# Nanobody design review: an oomycete glutaredoxin domain-containing protein

The target is a glutaredoxin domain-containing protein from Oomycota: MECVILISSTVSIAEQKHQIQQTLQILDGNRIMYRTVDCADEGNKDARDVYFERSGIRANYPQVFLVPGGDQYSAKYIGSFAEIQQLNEMSDVPKEILEANNIPTLESVFVGVPRKS

The starting nanobody, numbered sequentially along its chain: QVQLVESGGGLVQTGGSLRLSCAASGRLLRYFNVGWFRQAPGKEREFVSSISSSGSRTFYANSVKGRFTISRDNAKNTVYLQMNSLKAEDTAVYYCAAANPLVHDVPDESLYLYWGQGTQVTVSS

Structure prediction before any mutation:
């Protein structure tokens, strides 16, 4: 399972630029291995179009995906900054409550993703 | 398990307004996306509106867009549906429902895990 994140190096909206940075910081702080796809890079046009179709969202960043076995056509859209931030905050909720109510966490969602040392 | 309770239904004249509320047991509502669905007599249950767990994204069925407003107050553990300019075709039982915050196909009722028992809204001429 691979974590792939759509970003843009040319995004002009300060909020999106901040959200990209904060999302990467959350994933780095949790030692989650990920790969970025810079959608401003023309070399990534074909890949970005597949991911946009999987999420139903165009040109709005960041977009976080889980990709099984390197198959981008099977990619699952997890969310943007708001979803990643909420998942990160769930570490403060007792496990009993999380399990009884099926509330996802960063740990449970990214369990199949390799961790950095 | 989280339990949902709707309130605010009633009888109102055409052109009137009502505000529905959805509350959750255990103050757990903030962890869920919340949707409103409705079912008129003899009809299939249909999607009305939804709001993401953070409140950052909202969705509306075309039939209610511009007339209904969904909002949430996570500090009060409540989601609201403000219904303005009500029409006879808005008459239905309204249900609130909760889904995993990672659910992105918001009109698909099969993805909603927890459902309230419903509140009746009746719009008379």
């Amino acid at each position: 399972m691979e974590c792939v994140i759509l970003i843009s190096s040319t995004v002009s909206i300060a909020e999106q630029k901040h959200q990209i940075q904060q999302t990467l910081q959350i994933l780095d702080g949790n030692r989650i291995m990920y790969r970025t796809v810079d959608c401003a890079d023309e070399g990534n046009k074909d890949a970005r179009d597949v991911y946009f179709e999987r999420s139903g969202i165009r040109a709005n960043y960041p977009q976080v995906f889980l990709v099984p076995g390197g198959d981008q056509y099977s990619a699952k859209y997890i969310g943007s900054f708001a979803e990643i931030q909420q998942l990160n905050e769930m570490s403060d909720v007792p496990k009993e409550i999380l399990e009884a109510n099926n509330i996802p966490t960063l740990e449970s969602v990214f369990v199949g993703v390799p961790r950095k040392s | 398990q989280v339990q949902l309770v709707e309130s605010g239904g009633g009888l109102v004249q055409t052109g009137g307004s009502l505000r529905l509320s959805c509350a959750a047991s255990g103050r757990l509502l903030r962890y869920f996306n919340v949707g409103w669905f409705r079912q008129a007599p003899g009809k299939e249950r249909e999607f009305v509106s939804s709001i993401s767990s953070s409140g950052s994204r909202t969705f509306y069925a075309n039939s209610v867009k511009g007339r209904f407003t969904i909002s949430r107050d996570n500090a009060k553990n409540t989601v609201y549906l403000q219904m303005n300019s009500l029409k006879a075709e808005d008459t239905a039982v309204y249900y609130c429902a909760a889904a995993n915050p990672l659910v992105h196909d918001v009109p698909d009722e099969s993805l909603y895990l927890y459902w309230g028992q419903g509140t009746q809204v009746t719009v008379s001429s």

All structures and binding outcomes here are computed predictions, not measurements.

## Round 1: positions 30 and 101

In terms of predicted binding, lysine in place of both Arg30 and Pro101 is a large step backward from the parent, the best design so far. In the parent, Arg30 of CDR1 grazes target Gln86 and Glu89, and Pro101 of CDR3 rests on target Pro104. The variant cannot be placed reliably. A charge beside nonpolar Pro104 may be costly, but either swap could be responsible.

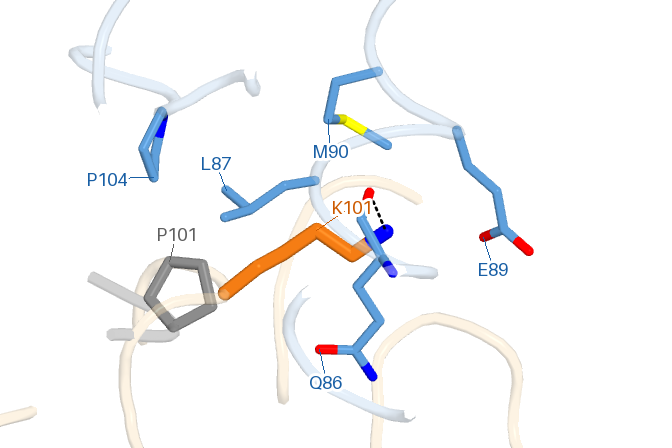
Lysine in place of Pro101 near target Gln86, Leu87, Met90 and Pro104, with the old side chain gray, the new one orange and target residues blue. Throughout, dashed lines are the polar contacts of just the one model drawn; the text goes by what most predictions agree on, which may be fewer bonds.

## Round 2: positions 32 and 113

With tyrosine in place of Phe32 and phenylalanine in place of Leu113, modelled binding is far weaker than the parent's. Phe32 in CDR1 lightly touches target Asn101 and Ile103, while Leu113 in CDR3 just reaches target Asn102. Both swaps add bulk, and no dependable complex emerges. Such faint original contacts do not explain the loss.

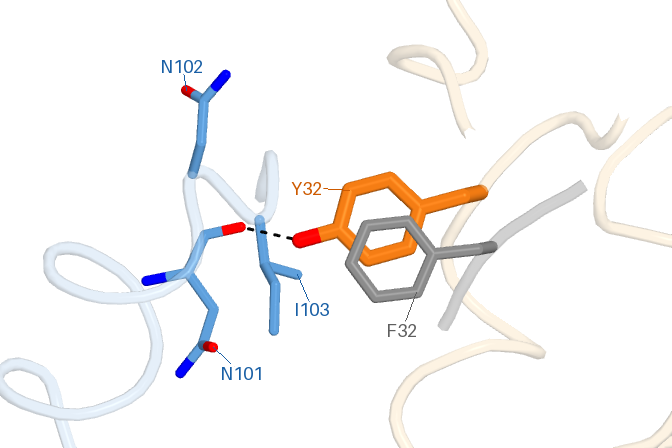
Tyrosine in place of Phe32, beside target Asn101, Asn102 and Ile103.

## Round 3: position 53

The predicted binding verdict on glutamate in place of Ser53 is much worse. The CDR2 serine hydrogen-bonds to target Gln86, whereas the variant's position on the target is uncertain. Target Glu83 lies nearby, so repulsion between two carboxylates is a plausible cause.

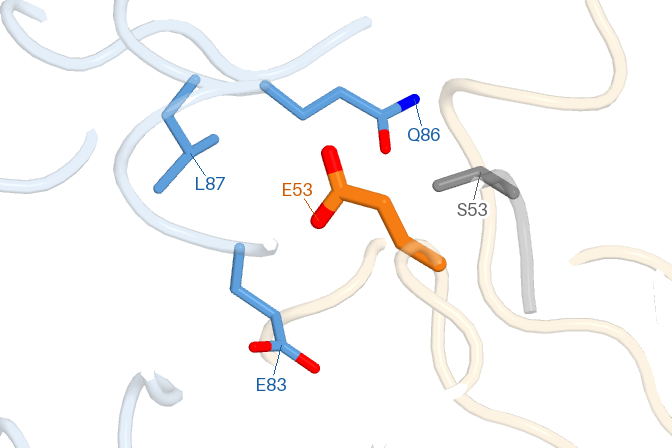
Glutamate in place of Ser53, with target Glu83, Gln86 and Leu87.

## Round 4: positions 100 and 104

Introduced together into CDR3, leucine in place of Asn100 and asparagine in place of His104 are a major setback for computed binding. Asn100 lies against target Pro104, and His104 both leans on target Tyr77 and hydrogen-bonds to the backbone of Ile78. The variant has no trustworthy binding mode. Asparagine may be too short to do both of histidine's jobs, though the swaps are not separated.

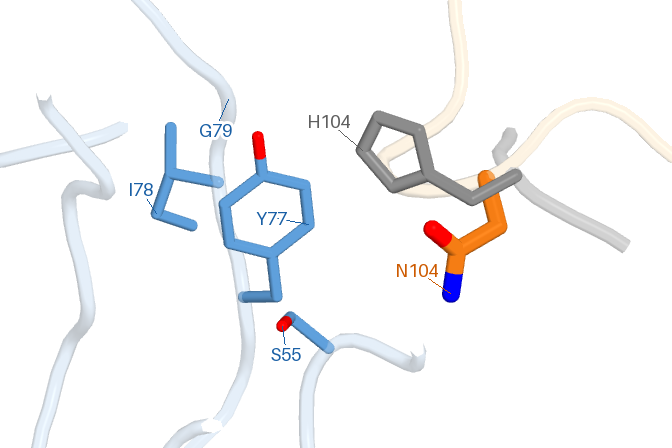
Asparagine in place of His104, near target Tyr77, Ile78 and Gly79.

## Round 5: position 32

Serine in place of Phe32, compared with the parent, produces far looser predicted binding. The ring's light contact with target Asn101 and Ile103 gives way to an unsettled complex. That is a large effect for so marginal a contact, suggesting that the ring also supports the binder's own loops.

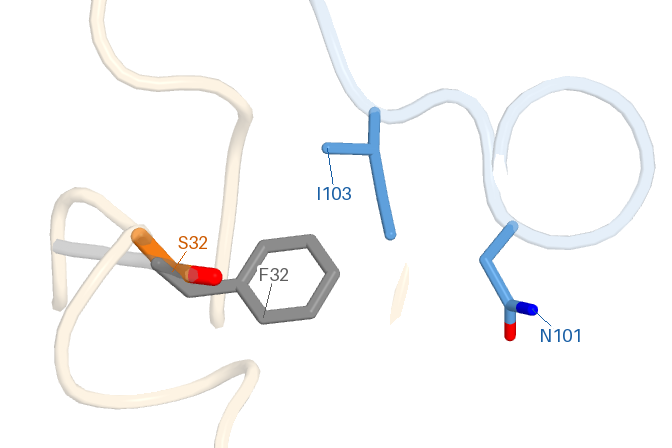
Serine in place of Phe32, beside target Asn101 and Ile103.

## Round 6: position 54

For modelled binding, phenylalanine in place of Ser54 is a long step backward. This CDR2 serine only brushes target Ala82, and the variant finds no reliable placement. There may be too little room for a ring against this helix. The starting design remains the parent.

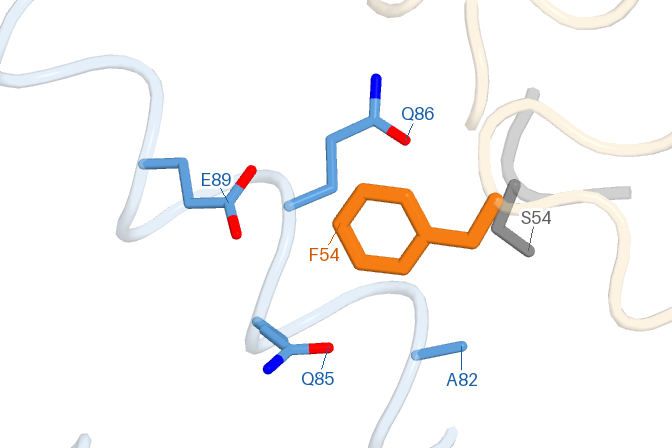
Phenylalanine in place of Ser54, near target Ala82, Gln85, Gln86 and Glu89.

## Round 7: positions 31 and 101

With phenylalanine in place of Tyr31 and methionine in place of Pro101, predicted binding is far stronger than the parent's. Either ring at CDR1 position 31 sits against target Met90, Val93 and Ile103. Where proline meets only target Pro104, methionine also reaches Gln86, Leu87 and Met90, and binder Ser54 gains a backbone hydrogen bond with target Gln86. The longer nonpolar side chain plausibly fills a hydrophobic patch, although this pair alone cannot assign credit. Both swaps carry forward.

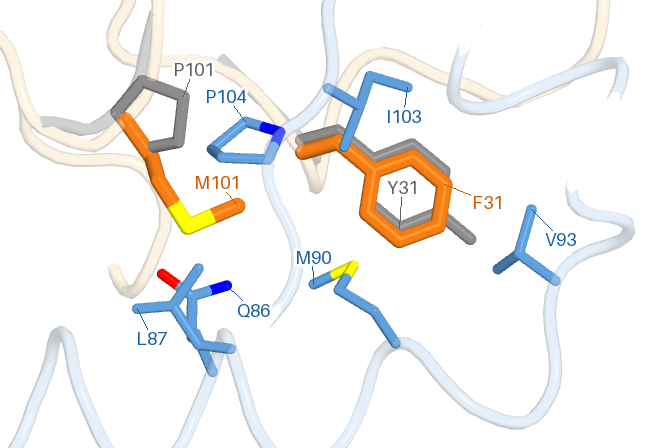
Methionine in place of Pro101 and phenylalanine in place of Tyr31, among target Gln86, Leu87, Met90, Val93, Ile103 and Pro104.

## Round 8: position 31

The computed verdict on tyrosine in place of Phe31 is that binding holds steady. The ring keeps target Met90, Val93 and Ile103 as partners, with or without its hydroxyl. This reversal isolates Met101 as the main source of the previous gain. The parent retains Phe31.

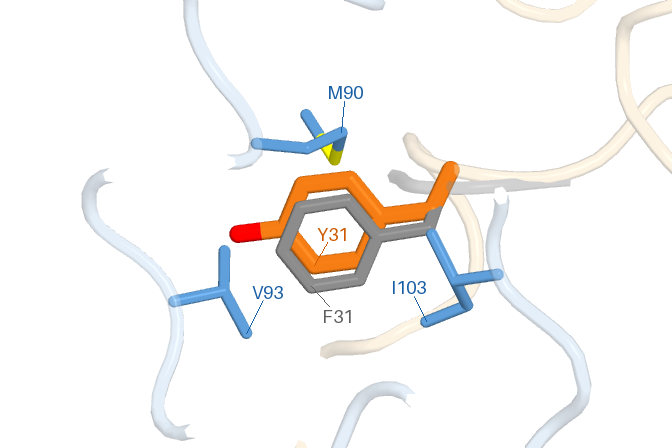
Tyrosine in place of Phe31, against target Met90, Val93 and Ile103.

## Round 9: position 113

Histidine in place of Leu113 is a neutral change for predicted binding. Leucine skims target Asn102, while histidine makes no lasting contact, and binder Ser54 loses its backbone hydrogen bond with target Gln86. Neither interaction appears to contribute much. The parent is unchanged.

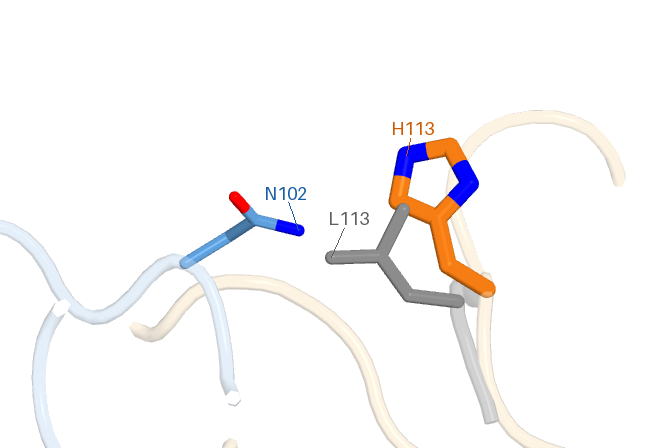
Histidine in place of Leu113, near target Asn102.

## Round 10: positions 28 and 31

Valine in place of Leu28 and leucine in place of Phe31 together produce looser modelled binding than the parent's. CDR1 position 28 grazes target Ile97 and Asn101 either way. Leu31 keeps target Met90 and Ile103 but no longer reaches Val93. Hydrogen bonds also disappear between binder Arg30 and target Gln86, and between binder Tyr114 and target Asn101 and Asn102. The smaller side chains may seat the loop less well, but their shares are unknown, and neither is kept.

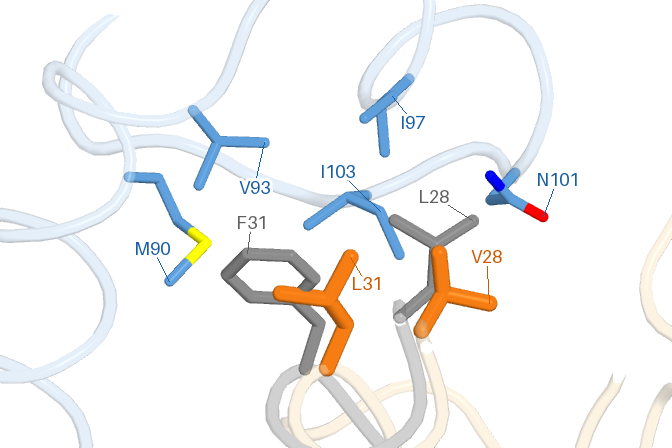
Leucine in place of Phe31 and valine in place of Leu28, with target Met90, Val93, Ile97, Asn101 and Ile103.

## Round 11: positions 56 and 101

In terms of predicted binding, aspartate in place of Ser56 with phenylalanine in place of Met101 is an improvement over the parent. CDR2 position 56 remains at the fringe of target Ala82. Phe101 covers the same target residues as methionine: Gln86, Leu87, Met90 and Pro104. Binder His104 gains packing against target Ile78, while Ser54 loses its backbone hydrogen bond with target Gln86. A broad, rigid ring may fill the patch better, but the aspartate could also contribute. Both enter the new parent.

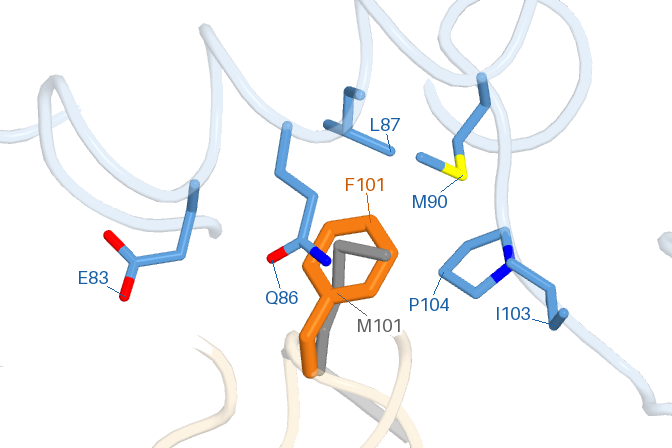
Phenylalanine in place of Met101, among target Gln86, Leu87, Met90 and Pro104.

## Round 12: positions 28 and 101

With isoleucine in place of Leu28 and proline in place of Phe101, computed binding is much weaker than the parent's. Ile28 presses on target Asn101, where leucine's contacts with Ile97 and Asn101 are slight. Proline retains target Gln86 and Pro104 but gives up Leu87 and Met90. The backbone hydrogen bond with target Gln86 passes from binder Arg30 to Phe31, and binder Leu102 picks up target Val109. Uncovering the hydrophobic patch is the likeliest cause, consistent with round 7, though the isoleucine is not tested alone. Both are dropped.

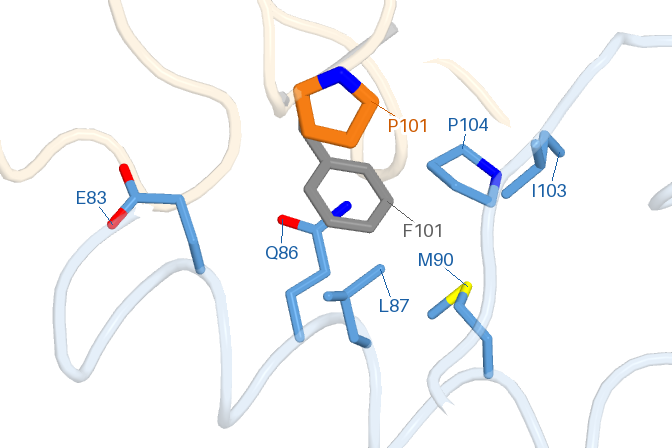
Proline in place of Phe101, facing target Gln86, Leu87, Met90 and Pro104.

## Round 13: position 32

The predicted binding verdict on isoleucine in place of Phe32 is worse. In this parent the ring rests against target Ile103, whereas isoleucine holds no consistent target contact. Binder Leu28 and Phe101 gain contact with that same Ile103 without making up the loss. Together with the serine result, this suggests that the position needs phenylalanine's shape as well as its hydrophobicity. Phe32 stays.

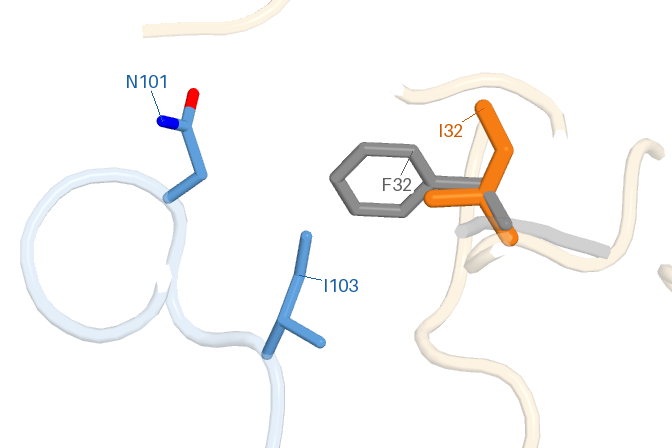
Isoleucine in place of Phe32, beside target Asn101 and Ile103.

## Round 14: position 53

Introduced into this binder, tyrosine in place of Ser53 is an improvement for modelled binding. Serine offers a hydrogen bond to target Gln86. Tyrosine instead lies against Glu83 and Gln86 and hydrogen-bonds to Glu83 and the backbone of Ala82. Binder His104 loses packing against target Ile78 and Glu83, but the trade is favorable. Unlike the glutamate of round 3, tyrosine can cover this helix and donate a hydrogen bond to its acidic residue, which probably explains the difference. It carries forward.

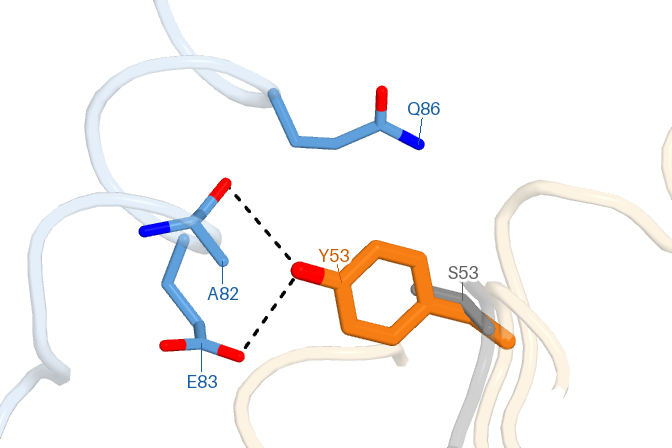
Tyrosine in place of Ser53, against target Ala82, Glu83 and Gln86.

## Round 15: positions 31 and 104

Tyrosine in place of Phe31 with arginine in place of His104 produces looser predicted binding than the parent's. Tyr31 keeps target Met90, Val93 and Ile103 but loses Gln86 and Leu98. Arg104 still leans on target Tyr77, but its hydrogen bond goes to the backbone of target Ser55 instead of Ile78. Binder Leu28 loses packing against target Asn101, and binder Arg30 loses its backbone hydrogen bond with target Gln86 and its salt bridge with Asp92. Tyrosine's neutrality in round 8 casts suspicion on arginine, but the parent has changed since then, so either could matter. Neither is kept.

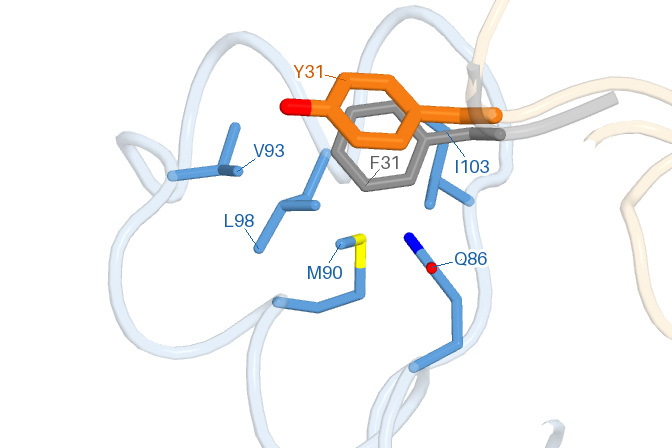
Tyrosine in place of Phe31, among target Gln86, Met90, Val93, Leu98 and Ile103.

## The resulting design

The best design overall comes from round 14 and differs from the start by Phe31, Tyr53, Asp56 and Phe101. Its interface is modelled with confidence, and its predicted binding is far stronger than the starting nanobody's.

Final sequence: QVQLVESGGGLVQTGGSLRLSCAASGRLLRFFNVGWFRQAPGKEREFVSSISYSGDRTFYANSVKGRFTISRDNAKNTVYLQMNSLKAEDTAVYYCAAANFLVHDVPDESLYLYWGQGTQVTVSS

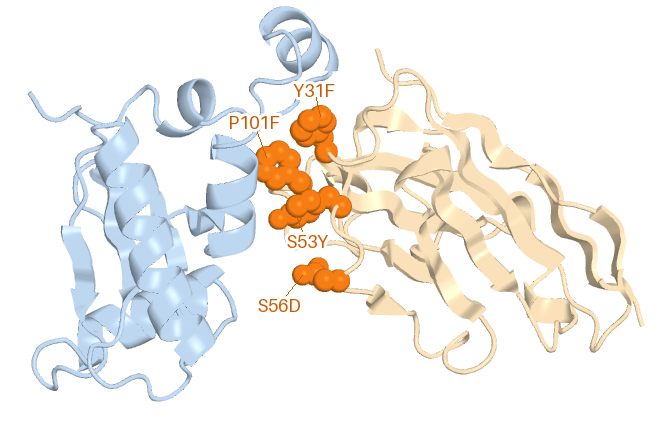
The whole final complex, with the target pale blue, the binder pale orange and side chains that differ from the start as orange spheres.

## What this target wants from a binder

The predictions favor a well-filled hydrophobic center. Binder position 101 does best with a large nonpolar side chain, methionine or phenylalanine, spanning target Leu87, Met90 and Pro104, with binder Leu102 alongside. Position 31 favors an aromatic ring against target Met90, Val93 and Ile103, and position 32 favors phenylalanine beside target Ile103.

Around that center, the models favor tyrosine at 53 against target Glu83 and Gln86, and retain His104 at the Tyr77–Ile78 strand. The final model also has salt bridges from binder Arg30 to target Asp92 and from binder Arg57 to target Glu83. Binder Val2 and Tyr114 hydrogen-bond to target Asn101, with Tyr114 also bonding to Asn102. None of these salt bridges or hydrogen bonds is tested in isolation. Position 113 tolerates histidine.

The predictions argue against glutamate at 53, a bulky ring at 54, and serine or isoleucine at 32. Lysine at 101, a return to proline there, leucine at 31 and replacements for His104 also warrant caution, although those losses all come from paired swaps.